User: The target is the CarD-like/TRCF RNAP-interacting domain-containing protein from Gemmatimonadaceae.

Target sequence: MVPFGPVTLTPLSTITVDGRDVRVTLHTAHDGIEFVGRLFFAESGWSNSGIPDRANFPGRSIDDVLGLVRDLQPEELAQRYRRANAEKRRYHGLRQITLEVLAKVRYMNQVGVSMRTGLLDAEAAHQEMELTEAQMLELVVQMKHLAGVEN

Starting minibinder: MSREEKRRKLNRLLKELKKITAELLAKFIPPDEIDDFFKDDFGDDFDDFVDDFDDFDFDFGDDDDDDDRKAELIRLMEEVLREIIKLLRQ

Computed backbone of the complex, before any changes:
């Protein structure tokens, strides 16, 4: 989905979802075969085009692509926005948990180095490693929950 | 085990962990941005990594048929993580 030509941004509408104004924009570009459009959703006050919808809208021209999305009802646009926003929240959570696990692996290595160089007492180092291990395994449990894999 | 063997095994496990986490997050990361997410190794610079997350464009999540694969990836990650922990605690 790498565009060959320039991206054309076409403002479509502003919808209200859960008390928020959401700008809906169509991004259209030629992919070398055809024009492909995608919806973007930006909340009021955002300076960017926002988060993308999952669907692609192909056509032979920018106007053809626009015709495909012009008839989408405000309720369908709201559904697409809610899905995109929920997926973004899940991604942010998974990203954060992954970063915390990686940081704790690095920390455990640092504790081991401190013990071997005499900067940290061995009993204290083992206690700290045990705590850090428990924290990492709890993060895996949280990751399973957030990814929709309960257990 | 020798210190060199331990280092080689740890590097292999960290590389495997990176691959597993990259595939797991690919469900929510556009393919063209995934390499930027995992540029840094554990022994290297994570700071650039954190700065890239705040504006991440949530794109191209596929359907929910991947739930079984997500579960498998998390289980594999846990197994690799436990081996890393065991190695670090030696």
């Amino acid at each position: 989905m790498v565009p060959f030509g320039p991206v054309t941004l076409t403002p479509l509408s502003t919808i209200t979802v859960d008390g928020r104004d959401v700008r809906v924009t169509l991004h259209t570009a030629h992919d070398g075969i055809e024009f492909v459009g995608r919806l973007f959703f930006a909340e009021s006050g955002w300076s960017n085009s926002g988060i993308p919808d999952r669907a692609n809208f192909p056509g032979r021209s920018i106007d053809d692509v626009l015709g495909l999305v012009r008839d989408l009802q405000p309720e369908e646009l709201a559904q697409r926005y809610r899905r995109a926003n929920a997926e973004k929240r899940r991604y942010h959570g998974l990203r954060q948990i992954t970063l915390e696990v990686l940081a704790k692996v690095r920390y455990m290595n640092q504790v081991g180095v401190s013990m071997r160089t005499g900067l940290l007492d061995a009993e204290a180092a083992h206690q700290e490693m045990e705590l850090t291990e428990a924290q990492m395994l709890e993060l895996v449990v949280q990751m399973k929950h957030l990814a929709g894999v309960e257990n | 085990m020798s210190r060199e063997e331990k280092r080689r095994k740890l590097n292999r496990l960290l590389k495997e962990l990176k691959k597993i986490t990259a595939e797991l997050l690919a469900k929510f990361i556009p393919p063209d941005e995934i390499d930027d997410f995992f540029k840094d190794d554990f022994g290297d610079d994570f700071d650039d990594f954190v700065d890239d997350f705040d504006d991440f464009d949530f794109d191209f999540g596929d359907d929910d048929d991947d739930d079984d694969r997500k579960a498998e990836l998390i289980r594999l990650m846990e197994e690799v993580l436990r081996e890393i922990i065991k190695l670090l605690r030696q």

Reply: All structures and binding effects discussed here are model predictions, not experimental findings.

User: The first trial is L81F/R89Y. The binder's L81 rests against the target's V101 and M136, while R89 touches M129 and E130 and forms a salt bridge with E133. Does this variant lose affinity?

Reply: Yes, it is predicted to. The model cannot place it on the target with confidence, so there are no new contacts to interpret. Either aromatic ring might fit poorly, but their effects cannot be separated. The starting design remains the current lead.

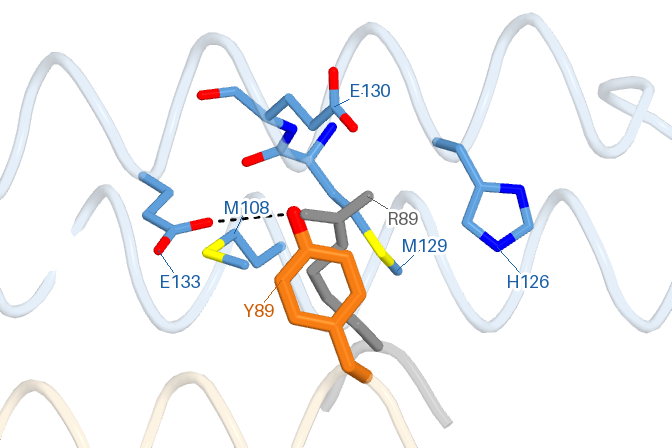
R89Y near the target's M129, E130 and E133, with the old side chain gray, the new one orange and target residues blue. Only one of the repeated predictions is pictured each time, with dashes for its possible hydrogen bonds; some don't hold up in repeat predictions, and the text doesn't count them.

User: F42, in a binder loop, lies against the target's L102. Is F42L worth it?

Reply: Not for binding; little change is expected, so it is not kept. Leucine makes no lasting target contact. The pose shifts, and the target's R95 trades the binder's F37 for L25, while the binder's D63 pairs with R54. These gains may offset the losses.

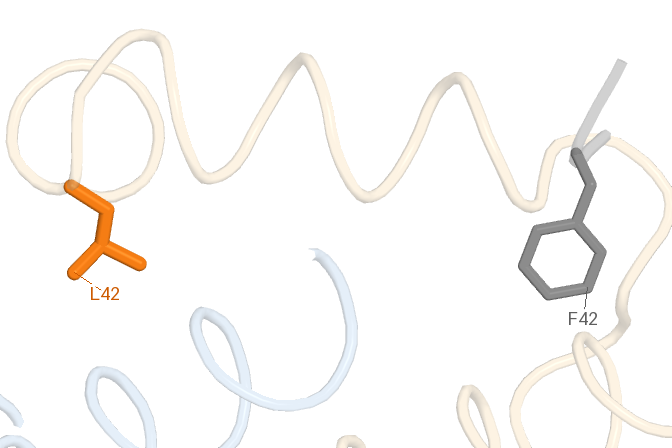
F42L, with the old binder laid onto the new pose and no target residue close enough to draw.

User: The binder's R82 touches the target's L137, and L88 touches M108 and N109. What is your verdict on R82M/L88F?

Reply: Unfavourable; predicted binding goes down. M82 still meets L137 and F88 adds M129, but the pose moves, separating the binder's L81 from M136, I85 from M108 and R89 from M129. The binder's R3 also approaches the like-charged R116. The larger ring may be displacing its helix, though R82M could contribute.

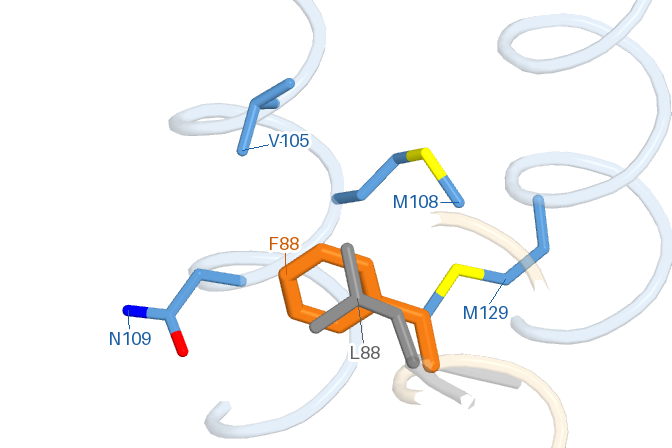
L88F beside the target's V105, M108, N109 and M129.

User: The binder's F53 has no regular target contact, and R89 meets the target's M129, E130 and E133. Would binding be better or worse after F53W/R89A?

Reply: Worse, the model suggests, and no reliable pose emerges. Alanine cannot form the salt bridge, and tryptophan might disturb the binder's own fold, but neither can be singled out.

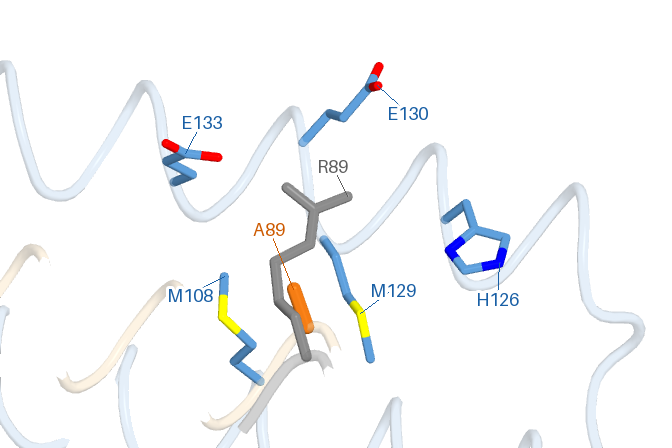
R89A near the target's M129, E130 and E133.

User: R3E/R89K changes that same R89, along with the binder's R3, which has no stable target partner. Does it bind less or more avidly than the current lead?

Reply: More avidly, by prediction, and it becomes the current lead. E3 forms a salt bridge with the target's R116, while K89 keeps M129 and the bridge to E133. In the shifted pose, the binder's D40 pairs with R95 and D45 with R106. Acids facing these arginines plausibly help, though the two mutations share the credit for now.

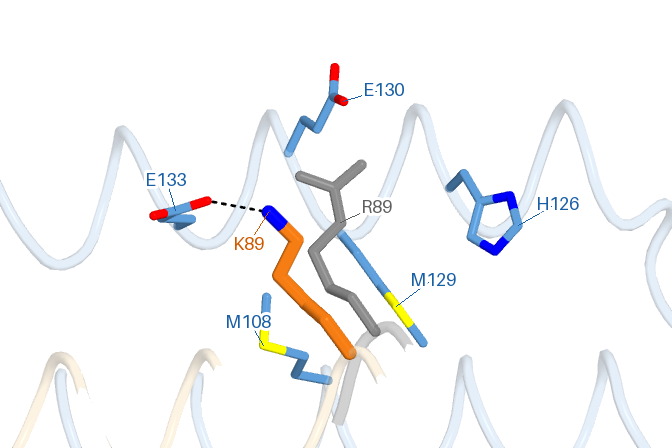
R89K near the target's M129, E130 and E133.

User: Next is D41E/E78M. The binder's D41 has no consistent target contact; E78 touches the target's V140 and pairs with K144. Is affinity lost?

Reply: Yes, a loss is predicted. M78 lies against L137 and V140 but cannot bridge to K144. E41 pairs with the target's R95, while the binder's D40 and D45 lose their bridges. One new charge pair and some hydrophobic contact apparently fail to repay those losses.

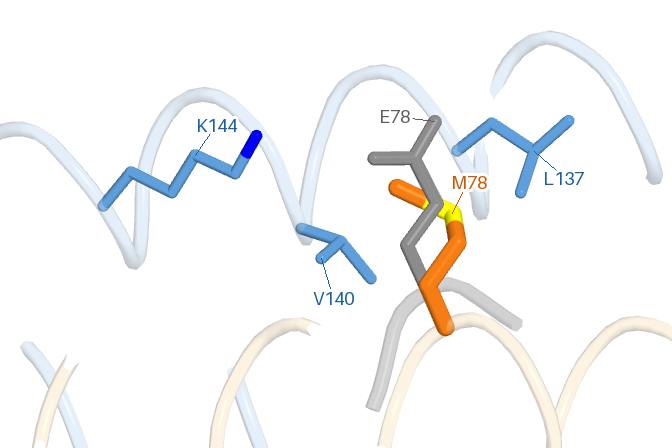
E78M beside the target's L137, V140 and K144.

User: The binder's L25 sits against the target's Y91 and L94, and L88 now meets V105, M108 and N109. Is L25V/L88I worth making?

Reply: Probably not; binding is predicted to fall. V25 only grazes T98, and I88 loses V105. The pose shifts, and the binder's D40 and D45 lose their salt bridges. Both replacements branch close to the backbone and may fill these sites less well than leucine.

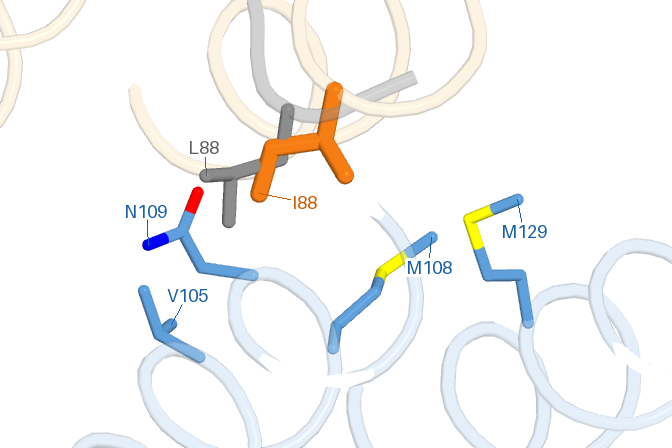
L88I beside the target's V105, M108, N109 and M129.

User: The binder's K6 is close to the target's R116, positive next to positive. How would you judge K6R?

Reply: Favourable; computed binding goes up, making this the current lead. R6 remains near the like charge but now also lies against R116. Arginines can stack their flat guanidinium groups, which might explain the gain from this single mutation.

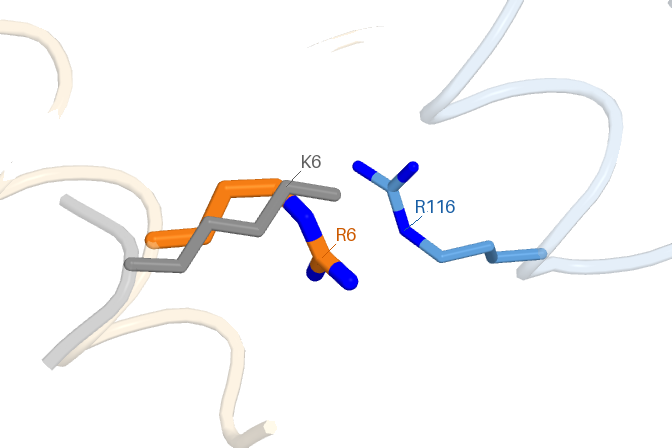
K6R beside the target's R116.

User: The binder's D32 has no settled contact with the target. Better or worse after D32E?

Reply: Neither; predicted binding is similar, so D32 stays. Glutamate finds no regular partner either, and the same charge on a longer side chain seems to add nothing.

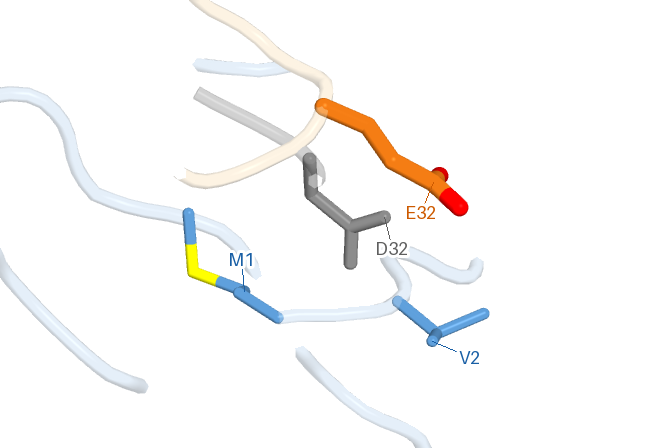
D32E with the target's M1 and V2.

User: The binder's K27 has a backbone hydrogen bond to the target's R54. Does K27F bind less or more avidly?

Reply: About equally, in the model, and it is not carried forward. F27 just brushes R54 and E87, while the binder's F28 loses A147. The ring probably finds too little nonpolar surface to help.

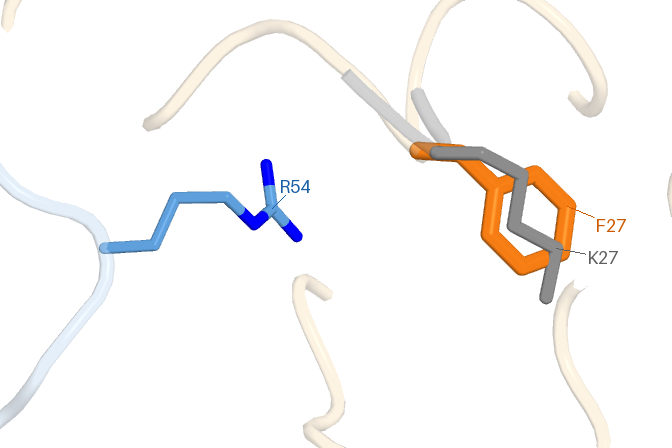
K27F near the target's R54.

User: The binder's L10 only skims the target's N109, and I74 contacts K144 and V149. Does L10F/I74V lose affinity?

Reply: No, it is predicted to gain, and it takes over as the current lead. F10 reaches both V105 and N109, and V74 keeps the same partners. The pose adjusts: the binder's L24 meets M143 and K18 meets L102, although K18 also nears the positive R106 and I84 leaves V105. The ring may fill space that leucine left open, but I74V could matter too.

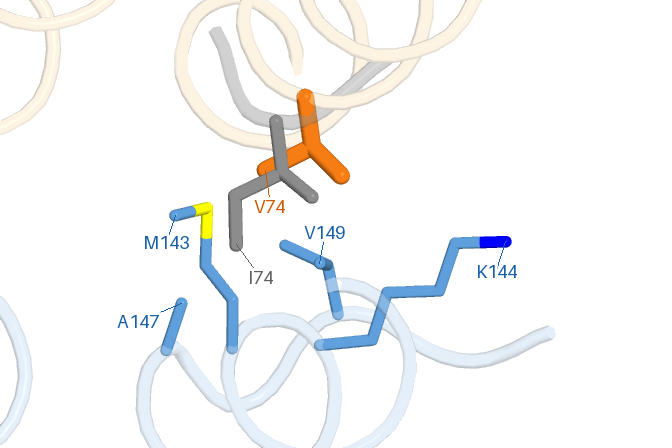
I74V among the target's M143, K144, A147 and V149.

User: The binder's F42 now touches the target's L99 and L102, and A71 touches V149. Is F42Y/A71S worthwhile?

Reply: Not for binding; no real change is expected, and the current lead stands. Both residues keep their partners, suggesting that the added hydroxyl groups are tolerated without doing useful work.

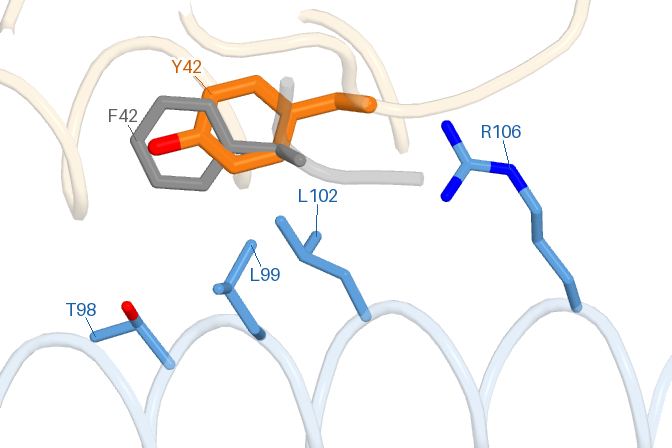
F42Y near the target's T98, L99, L102 and R106.

User: What about L25F/E78S? The binder's L25 is nestled among the target's Y91, L94, R95 and T98, while E78 meets V140 and bridges to K144.

Reply: Strongly unfavourable; predicted binding drops sharply. F25 keeps the same neighbours, but S78 loses the bridge and hardly reaches V140. The pose moves, pulling the binder's K18 off L102 and P30 off K88. Crowding at position 25 and the missing charge pair are both plausible causes.

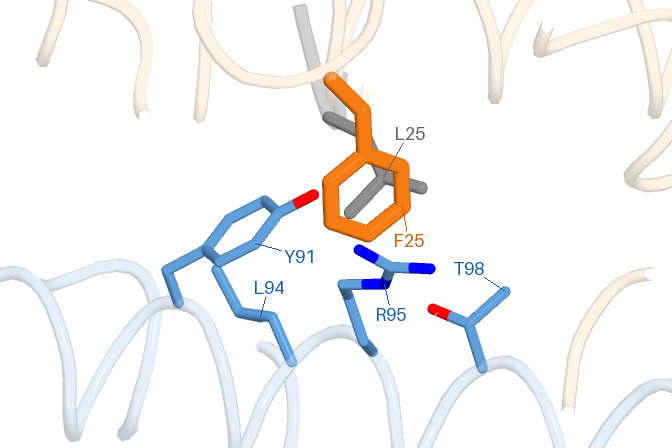
L25F among the target's Y91, L94, R95 and T98.

User: The binder's F42 rests on the target's L99 and L102; K89 touches M108 and pairs with E130 and E133. Better or worse with F42Y/K89V?

Reply: Neither, it should be similar by prediction, so it is set aside. Y42 adds T98, V89 touches M129 with no salt bridges, and the binder's I84 regains V105. Nonpolar contacts may be compensating, so a positive charge at position 89 appears dispensable in this design.

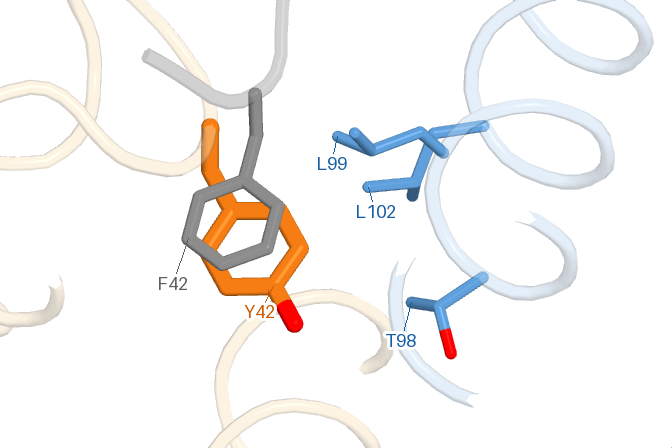
F42Y beside the target's T98, L99 and L102.

User: The binder's E33 bridges to the target's K88, lies against Y91 and hydrogen-bonds to H92. E78 still meets V140 and K144. Is E33D/E78M less or more avid?

Reply: Less avid, according to the prediction. D33 gives up those partners and touches the target's F40, while M78 holds only V140. The binder's F28 gains Y91 in the altered pose, but P30, P31 and D32 lose contacts. Aspartate may be too short for glutamate's interactions, and the bridge to K144 is gone again.

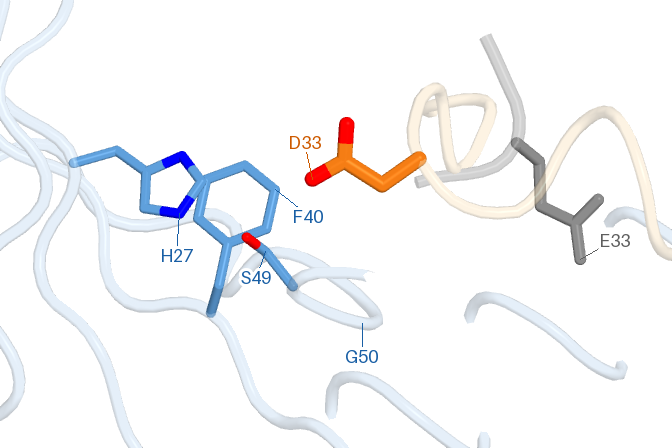
E33D, with the old binder laid onto the new pose, near the target's H27, F40, S49 and G50.

User: The binder's F10 lies against the target's V105 and N109. Does F10Y cost affinity?

Reply: No, predicted affinity is preserved, though without a gain, so F10 stays. Tyrosine touches the same residues, which suggests the ring supplies the contact and the hydroxyl matters little.

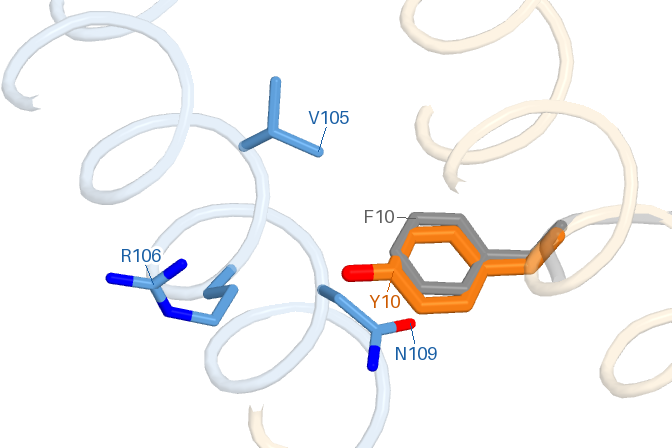
F10Y beside the target's V105, R106 and N109.

User: The binder's E3 forms a salt bridge with the target's R116. Is E3Y worth trying?

Reply: Probably not; weaker binding is predicted. Y3 finds no lasting partner, and the binder's R6 comes off R116 and L25 off T98, although F28 gains Y91 and F37 gains R95. This lone mutation supports a role for the acid, which may also help R6 sit beside another positive charge.

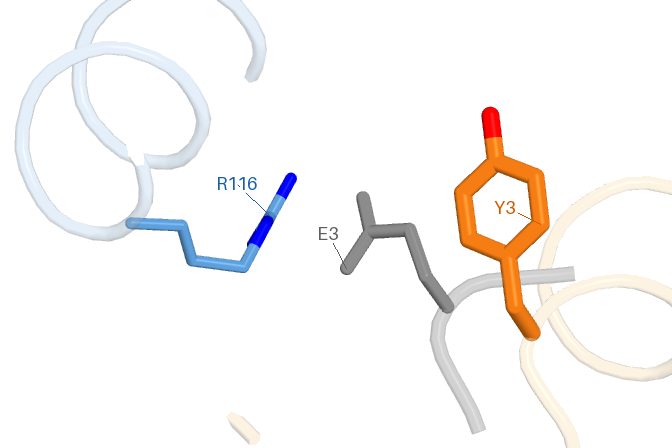
E3Y near the target's R116.

User: Which design is best overall, and what does this target want from a binder?

Reply: The best carries R3E/K6R/L10F/I74V/R89K. It is predicted to bind far better than the start, with a confidently modelled interface.

Final sequence: MSEEERRRKFNRLLKELKKITAELLAKFIPPDEIDDFFKDDFGDDFDDFVDDFDDFDFDFGDDDDDDDRKAELVRLMEEVLREIIKLLKQ

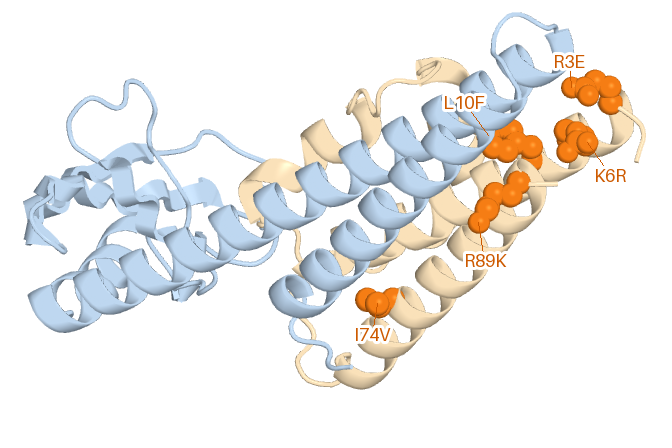
The whole final complex, with the target pale blue, the binder pale orange and side chains that differ from the start as orange spheres.

The predictions favour hydrophobic side chains from the binder's first and fourth helices along the target's helical surface. In the first, L25 and F28 cover the area around the target's L94, L17 meets L102, and either phenylalanine or tyrosine at position 10 reaches V105 and N109. In the fourth, M77, L81, I85 and L88 contact a strip including the target's M143, V140, M136 and M108.

Around that core, they favour acids facing the target's positive residues: binder E3 at R116, E33 at K88 and E78 at K144, with loop aspartates at R95 and R106. Arginine is preferred to lysine at binder position 6. Positions 27, 32, 42 and 71 tolerate the changes tried, and position 89 accepts lysine or, alongside F42Y, valine.

The clearest thing to avoid is losing the acid at binder position 3. The predictions also disfavour replacing the leucines at 25, 81 and 88, shortening E33 or removing the charge of E78, though each of those changes came with a second mutation, so its individual cost is uncertain.